Researcher: The target is a bacterial superoxide reductase, and the binder a 90-residue minibinder.

Target: MGDWKNEKHVPGIHVERKDGELVIKTIIGEEIEHPNTLEHHIAWIKVFFQPEGFKFPIEVGSFEFNAHGEEEVFTKPEVVATVKTDKKGTVYAMSYCNIHGLWENSEEV

Starting binder: RRVSFMIHISRMPGYPNRYVALVFYEDGDRAVYVFSRADGSITEYYYSTPDGRSPYELSDDIIDALRDAFLAVADSDPDSLIVIVEMDDD

Modelled complex:
Amino acid sequence: MGDWKNEKHVPGIHVERKDGELVIKTIIGEEIEHPNTLEHHIAWIKVFFQPEGFKFPIEVGSFEFNAHGEEEVFTKPEVVATVKTDKKGTVYAMSYCNIHGLWENSEEV
Amino acid sequence: RRVSFMIHISRMPGYPNRYVALVFYEDGDRAVYVFSRADGSITEYYYSTPDGRSPYELSDDIIDALRDAFLAVADSDPDSLIVIVEMDDD
Repeated sequence: MGDWKNEKHVPGIHVERKDGELVIKTIIGEEIEHPNTLEHHIAWIKVFFQPEGFKFPIEVGSFEFNAHGEEEVFTKPEVVATVKTDKKGTVYAMSYCNIHGLWENSEEV
Repeated sequence: RRVSFMIHISRMPGYPNRYVALVFYEDGDRAVYVFSRADGSITEYYYSTPDGRSPYELSDDIIDALRDAFLAVADSDPDSLIVIVEMDDD
């Protein structure tokens, strides 16, 4: 049995193109749910798009997941960012677990 | 050798005295550093590569850029800061 905790931290990236837009959905814990308590949670995700031919990524969103159980209110670690562009490139997603640190994924689009 | 890199520094969400520095290298490697606004101290928190490469990818130029960035955020407390370091030795 592998270390399943590390695998569930990798952000899931799902991208769709619609009429000059990239619709970027990111989810942490898609297959195996990540803990969501004050002591152990996914705190945030940052989403970047690097256009083909450009030197560096451009931040297209930063999302905080701020409720972790107060009054049984929980922010799920998933978001959608919509980016107006026709360019090909690479999407990067970087999420932060307050116990296990930075996790990342990328997808060419 | 690396020609240039970008450091994206932002307030660490949920931690008003902490900033996170995300370093993007041209070759696709990334690094993260967390530092305290209160005293300027820095800690390498995690180093990320596509293949789990060694932390020896850090250079004196990144350390100098981080120090300058930490001083800037300590005084002004900005929401974010971007530092681009260009190396001229091709």

What is the site like?

Modeller: It is mostly strands and adjoining loops, with the target's Trp44, Phe48, Phe56, Met94 and Leu102 among charged Lys46, Lys55, Glu59 and Glu104. All structures and binding effects here are computed, not measured. Each design is compared with the template, the best binder so far.

Researcher: Take F5W/F24M/Y45L. Binder Phe24 rests on target Phe48, Pro57 and Met94, Phe5 grazes target Phe56, and Tyr45 has no steady contact. Keep or drop?

Modeller: Drop it; predicted binding suffers. No reliable pose emerges, so contacts can't identify the cause.

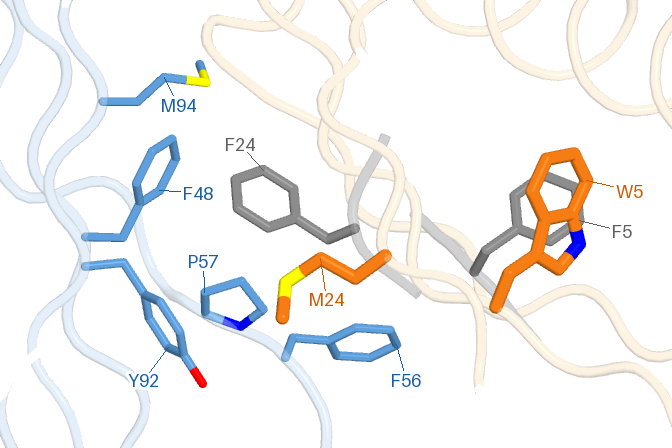
F24M and F5W near target Phe48, Phe56 and Pro57, with old side chains gray, new ones orange and target residues blue. Each close-up shows one of several predicted models, with close polar atoms joined by dashes; a bond that most other predictions lack is treated as absent in the text.

Researcher: F5Y/F24K/S48K also replaces binder Ser48, which hydrogen-bonds to target Glu104. The effect?

Modeller: Negative, as predicted, again without a trustworthy pose. Lysine probably suits Phe24's nonpolar surroundings poorly.

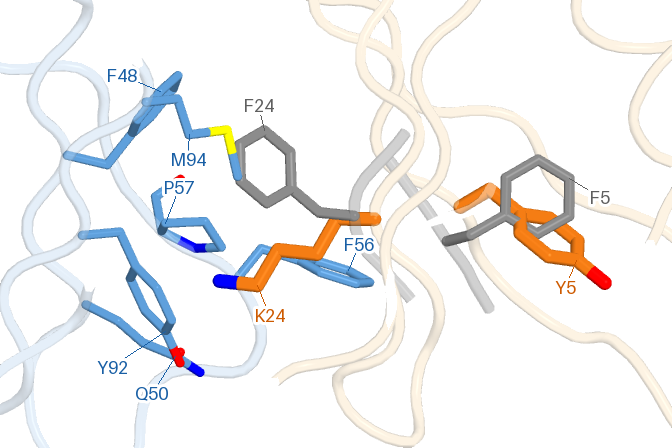
F24K and F5Y, overlaid on the template's pose, near target Phe48, Phe56 and Met94.

Researcher: In the binder's strands, Ser4 brushes target Lys55 and Phe56, Leu22 meets target Phe48 and Met94, and Val32 meets target Leu102. True or false: S4T/L22F/V32M boosts affinity.

Modeller: True; predicted affinity rises greatly, making this the template. Thr4 packs against target Phe56, Phe22 adds target Trp44 and Lys46, and Met32 adds target Met94 and Glu104. Larger side chains probably fill spare room, outweighing binder Glu26's lost salt bridge.

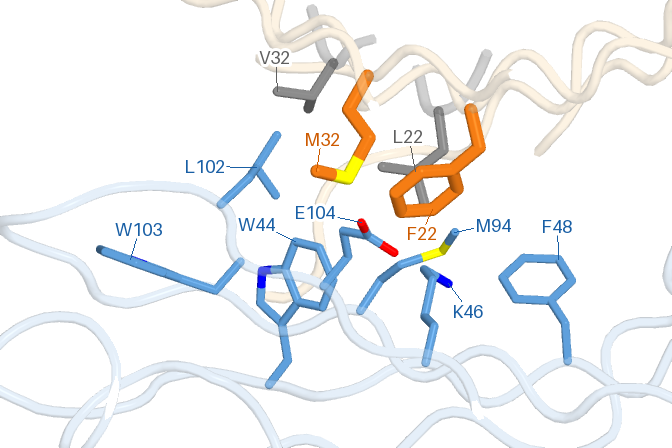
L22F and V32M near target Trp44, Lys46, Met94 and Leu102.

Researcher: M6L/M12Q/F22I changes that Phe22, Met6 on target Phe56, and loop residue Met12 on target Trp44 and Tyr96. Keep it?

Modeller: Drop it; modelled binding suffers badly. Leu6 keeps its partner, but Gln12 loses target Tyr96, and Ile22 loses target Trp44 and Lys46. Reduced aromatic packing may be responsible.

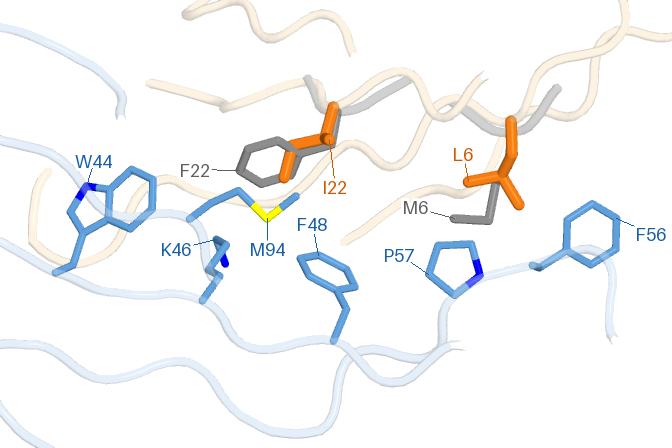
F22I and M6L near target Trp44, Lys46, Phe48 and Phe56.

Researcher: F5I/M6Q/M32L/S48L alters binder Phe5 and Met6 by target Phe56, plus Met32 and Ser48, both touching target Glu104. The effect?

Modeller: Strongly negative in the prediction. Leu32 no longer reaches Glu104, Leu48 trades a hydrogen bond for packing, and binder Ile84 leaves Phe56. Polar Gln6 may suit that ring poorly, but four replacements blur the cause.

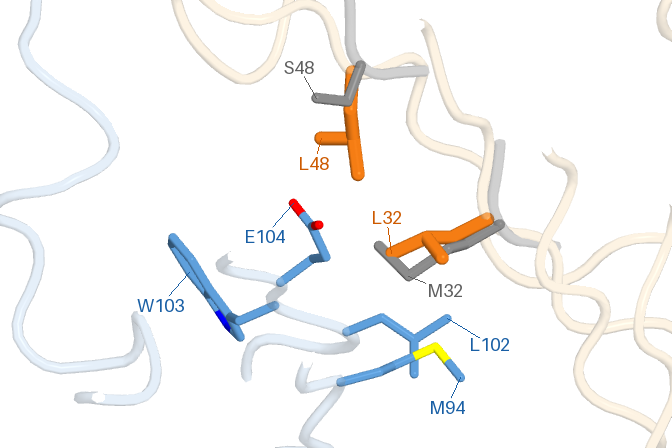
M32L and S48L near target Met94, Leu102 and Glu104.

Researcher: Binder Ser10 hydrogen-bonds to target Lys46, Val34 touches target Leu102, and Asp77 and Ser80 lack steady partners. Does S10E/V34I/D77G/S80K raise affinity?

Modeller: Yes, predicted affinity rises, and this becomes the template. Glu10 forms a salt bridge with target Lys46, Lys80 forms one with target Glu59, and Ile34 adds target Tyr96. Binder Glu26 regains target Lys55. Charge pairing plausibly outweighs Glu10's closeness to like-charged Glu59.

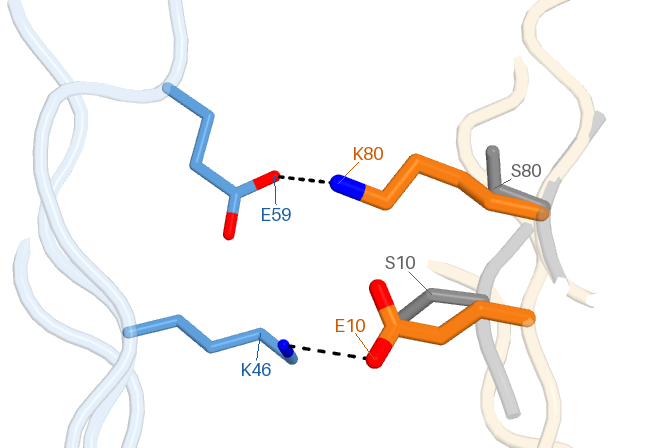
S10E and S80K near target Lys46 and Glu59.

Researcher: F5I/M12W/F24I/M32G changes Phe5 and the binder residues covering target Trp44, Phe48 and Leu102, respectively. Keep or drop?

Modeller: Drop it; predicted binding is far weaker, with no dependable pose. Losing a ring and a whole side chain probably hollows out the interface.

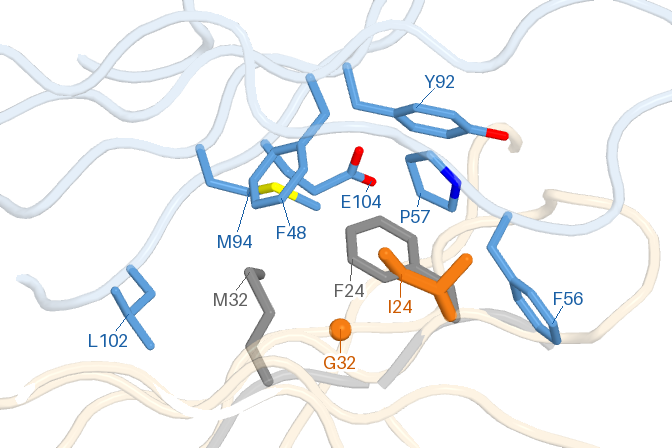
F24I and M32G, overlaid on the template's pose, near target Phe48, Met94 and Leu102.

Researcher: F35L/S48V replaces binder Phe35, which has no steady contact, and Ser48, still bonded to target Glu104. In a word?

Modeller: Positive, by prediction, so it is the new template. Val48 packs against Glu104, binder Pro13 gains a backbone hydrogen bond to target Trp44, and Met32 reaches target Trp103. Valine favors strands and may steady this one, though Leu35 could contribute.

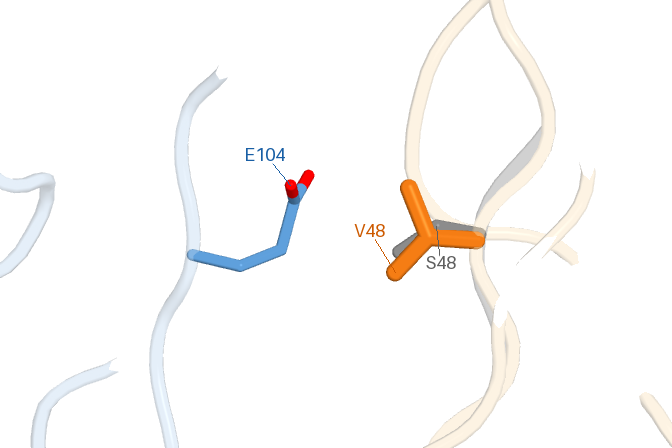
S48V beside target Glu104.

Researcher: Binder Tyr47, in a strand, and Asp61, in the helix, make no lasting contact. True or false: Y47V/D61S boosts affinity.

Modeller: False; predicted affinity stays about level, and the template stands. Neither new residue engages the target, which likely explains it.

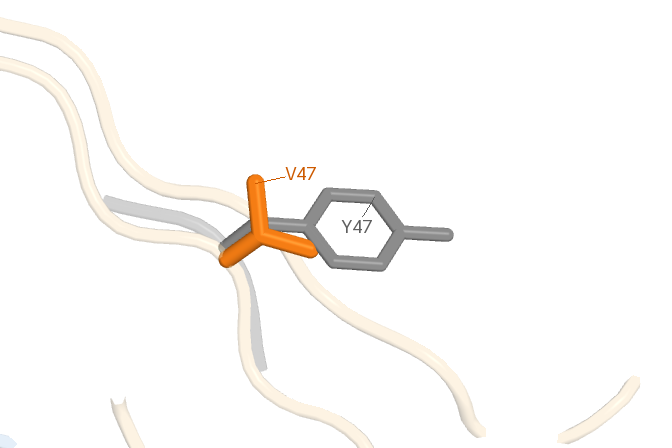
Y47V, with no target residue close enough to draw.

Researcher: E10Q/E26R/V48I changes the binder's partners for target Lys46, Lys55 and Glu104, respectively. Would you keep it?

Modeller: No; computed binding suffers. Ile48 still packs, but Gln10 swaps its salt bridge for a hydrogen bond, and Arg26 disengages. The target's lysines seem to prefer acidic partners.

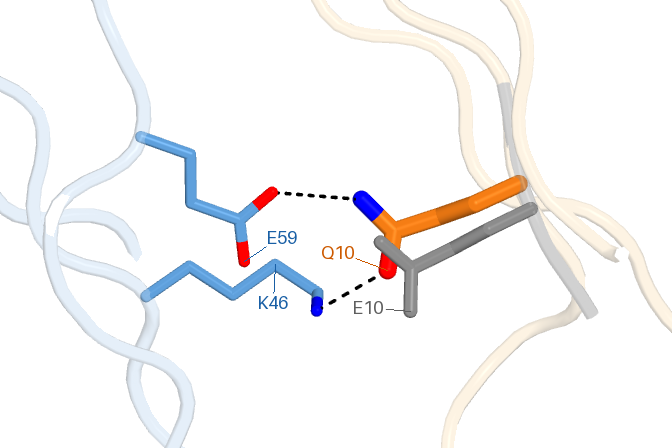
E10Q near target Lys46 and Glu59.

Researcher: N17D/D39E changes two binder loop residues without steady target contacts. The effect?

Modeller: Negative, the prediction says. Both remain out of contact, and binder Pro13 loses its hydrogen bond to target Trp44. The contacts don't explain why.

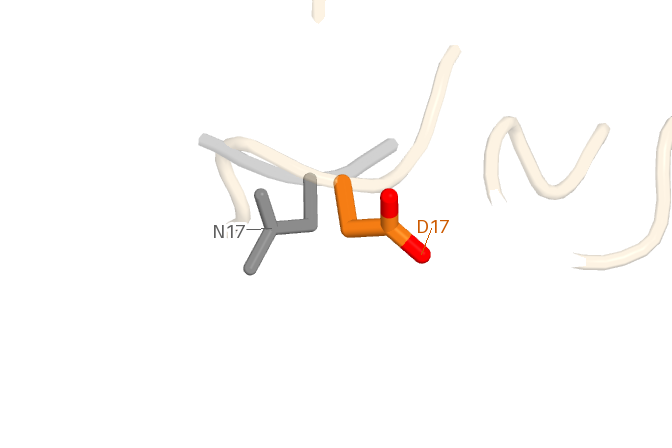
N17D, with no target residue near enough to show.

Researcher: Binder Phe22 spans target Trp44, Lys46, Phe48 and Met94, while Glu26 touches target Lys55 and Phe56. True or false: F22V/E26N strengthens binding.

Modeller: False; predicted affinity falls. Val22 retains only Met94, and Asn26 loses both partners. Valine is probably too short, and asparagine lacks the charge.

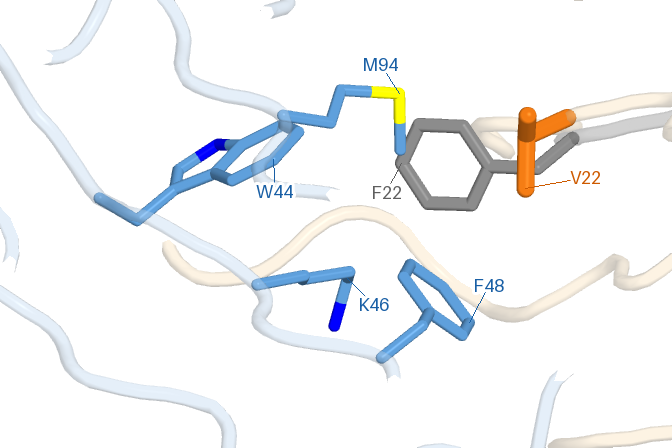
F22V near target Trp44, Lys46, Phe48 and Met94.

Researcher: Y15L/V48I/I84E changes binder residues lying against target Tyr96, Glu104 and Phe56, respectively. Keep or drop?

Modeller: Drop it; modelled binding weakens, although those contacts persist. Glu84 gains a salt bridge to target Lys55 as binder Glu26 loses one, suggesting competition. Hydrogen bonds from binder Pro13 and Arg18 also disappear.

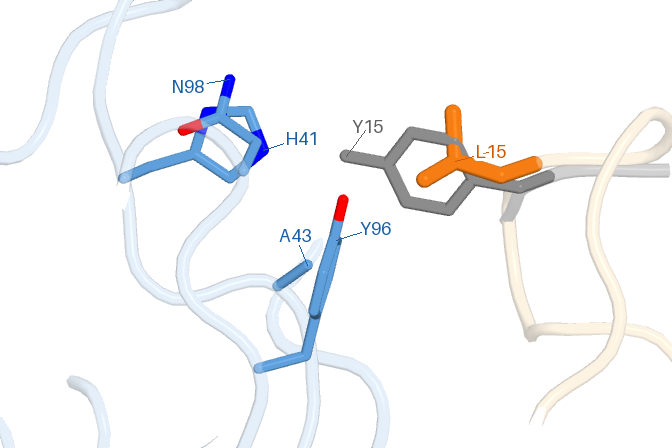
Y15L near target His41, Ala43, Tyr96 and Asn98.

Researcher: In F24R/Y46F, binder Phe24 starts on target Phe48, Pro57, Tyr92 and Met94, and Tyr46 on target Leu102. The effect?

Modeller: Strongly negative, as modelled. Phe46 adds target Trp103, but Arg24 leaves the nonpolar patch and hydrogen-bonds to target Gln50 and Tyr92. Binder Phe22 also loses target Trp44 and Lys46. Polar bonds apparently can't replace the ring's packing.

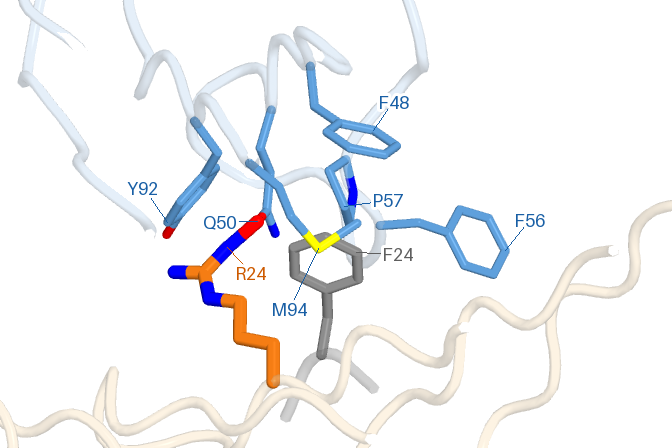
F24R near target Phe48, Gln50, Pro57 and Tyr92.

Researcher: Binder Arg30 touches target Tyr92, pairs with target Glu104 and hydrogen-bonds to target Ser106; Tyr46 covers target Leu102. True or false: R30Q/Y46D boosts affinity.

Modeller: False; predicted affinity drops sharply. Gln30 keeps Tyr92 and hydrogen-bonds to Glu104, but the salt bridge and Ser106 bond go. Asp46 loses Leu102, probably being too short and polar.

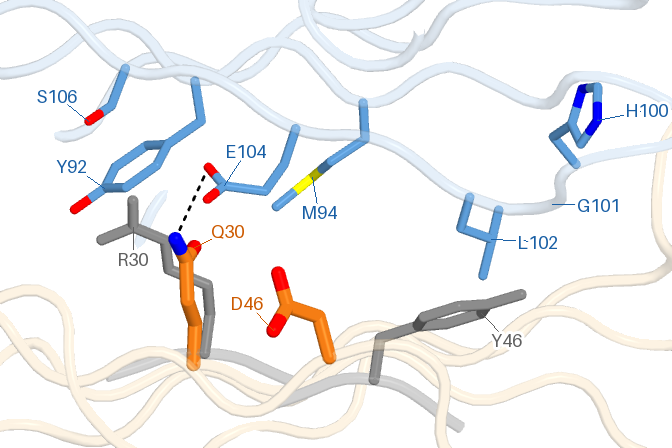
R30Q and Y46D near target Tyr92, Leu102, Glu104 and Ser106.

Researcher: M12V/P13R/R30L replaces that Arg30, Met12 on target Trp44 and Tyr96, and Pro13 on target Trp44, Lys46 and Glu64. Keep it?

Modeller: Drop it; computed binding suffers greatly. Arg13 gains a salt bridge to Glu64 but loses Trp44 and Lys46, Val12 loses Tyr96, and Leu30 merely packs against target Glu104. One new charge pair seemingly can't compensate.

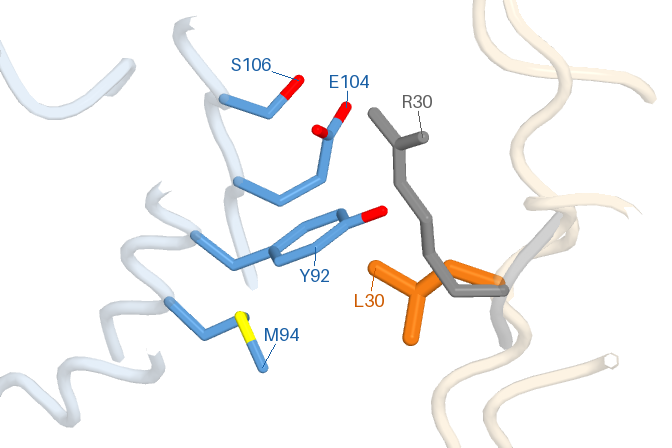
R30L near target Tyr92, Met94, Glu104 and Ser106.

Researcher: P13M/F24T/Y33E changes binder Pro13 on target Trp44, Phe24 on target Phe48, and Tyr33, which skims target Leu102. The effect?

Modeller: Strongly negative in the prediction, with no credible pose. Threonine is likely too small for Phe24's patch, and losing proline may loosen the loop.

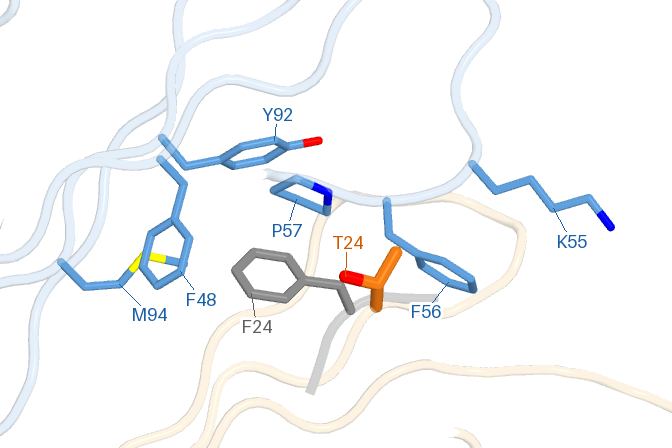
F24T, overlaid on the template's pose, near target Phe48, Pro57, Tyr92 and Met94.

Researcher: Which design is best overall?

Modeller: The one combining S4T/L22F/V32M, S10E/V34I/D77G/S80K and F35L/S48V. It is predicted to bind far better than the start, with a confidently modelled interface.

Final binder: RRVTFMIHIERMPGYPNRYVAFVFYEDGDRAMYILSRADGSITEYYYVTPDGRSPYELSDDIIDALRDAFLAVADSGPDKLIVIVEMDDD

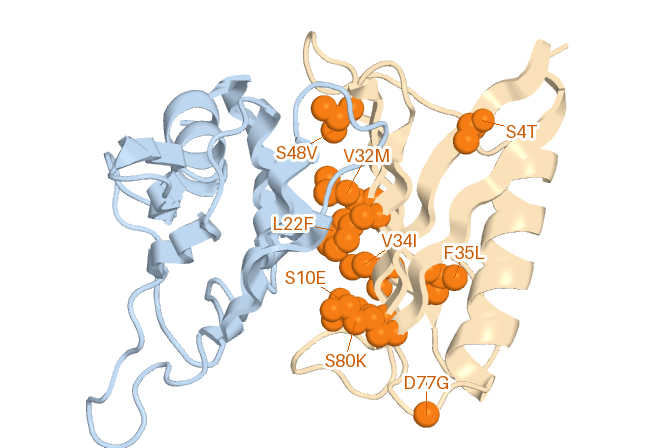
The final complex, target pale blue and binder pale orange, with side chains that differ from the start as orange spheres.

Researcher: What does this target want from a binder?

Modeller: The predictions favor a nonpolar center: phenylalanines at binder positions 22 and 24 over target Phe48 and Met94, with Met32, Ile34 and Tyr46 around target Leu102. They favor Met12 and Pro13 against target Trp44, and compact Val48 beside target Glu104.

Around that center they favor complementary charges: binder Glu10, Glu26, Arg30 and Lys80 opposite target Lys46, Lys55, Glu104 and Glu59, respectively.

They argue against shrinking or charging the central side chains, or removing those charge pairs. Every design replacing Phe24 fares worse, although replacements always come in groups, so each position's role remains an inference.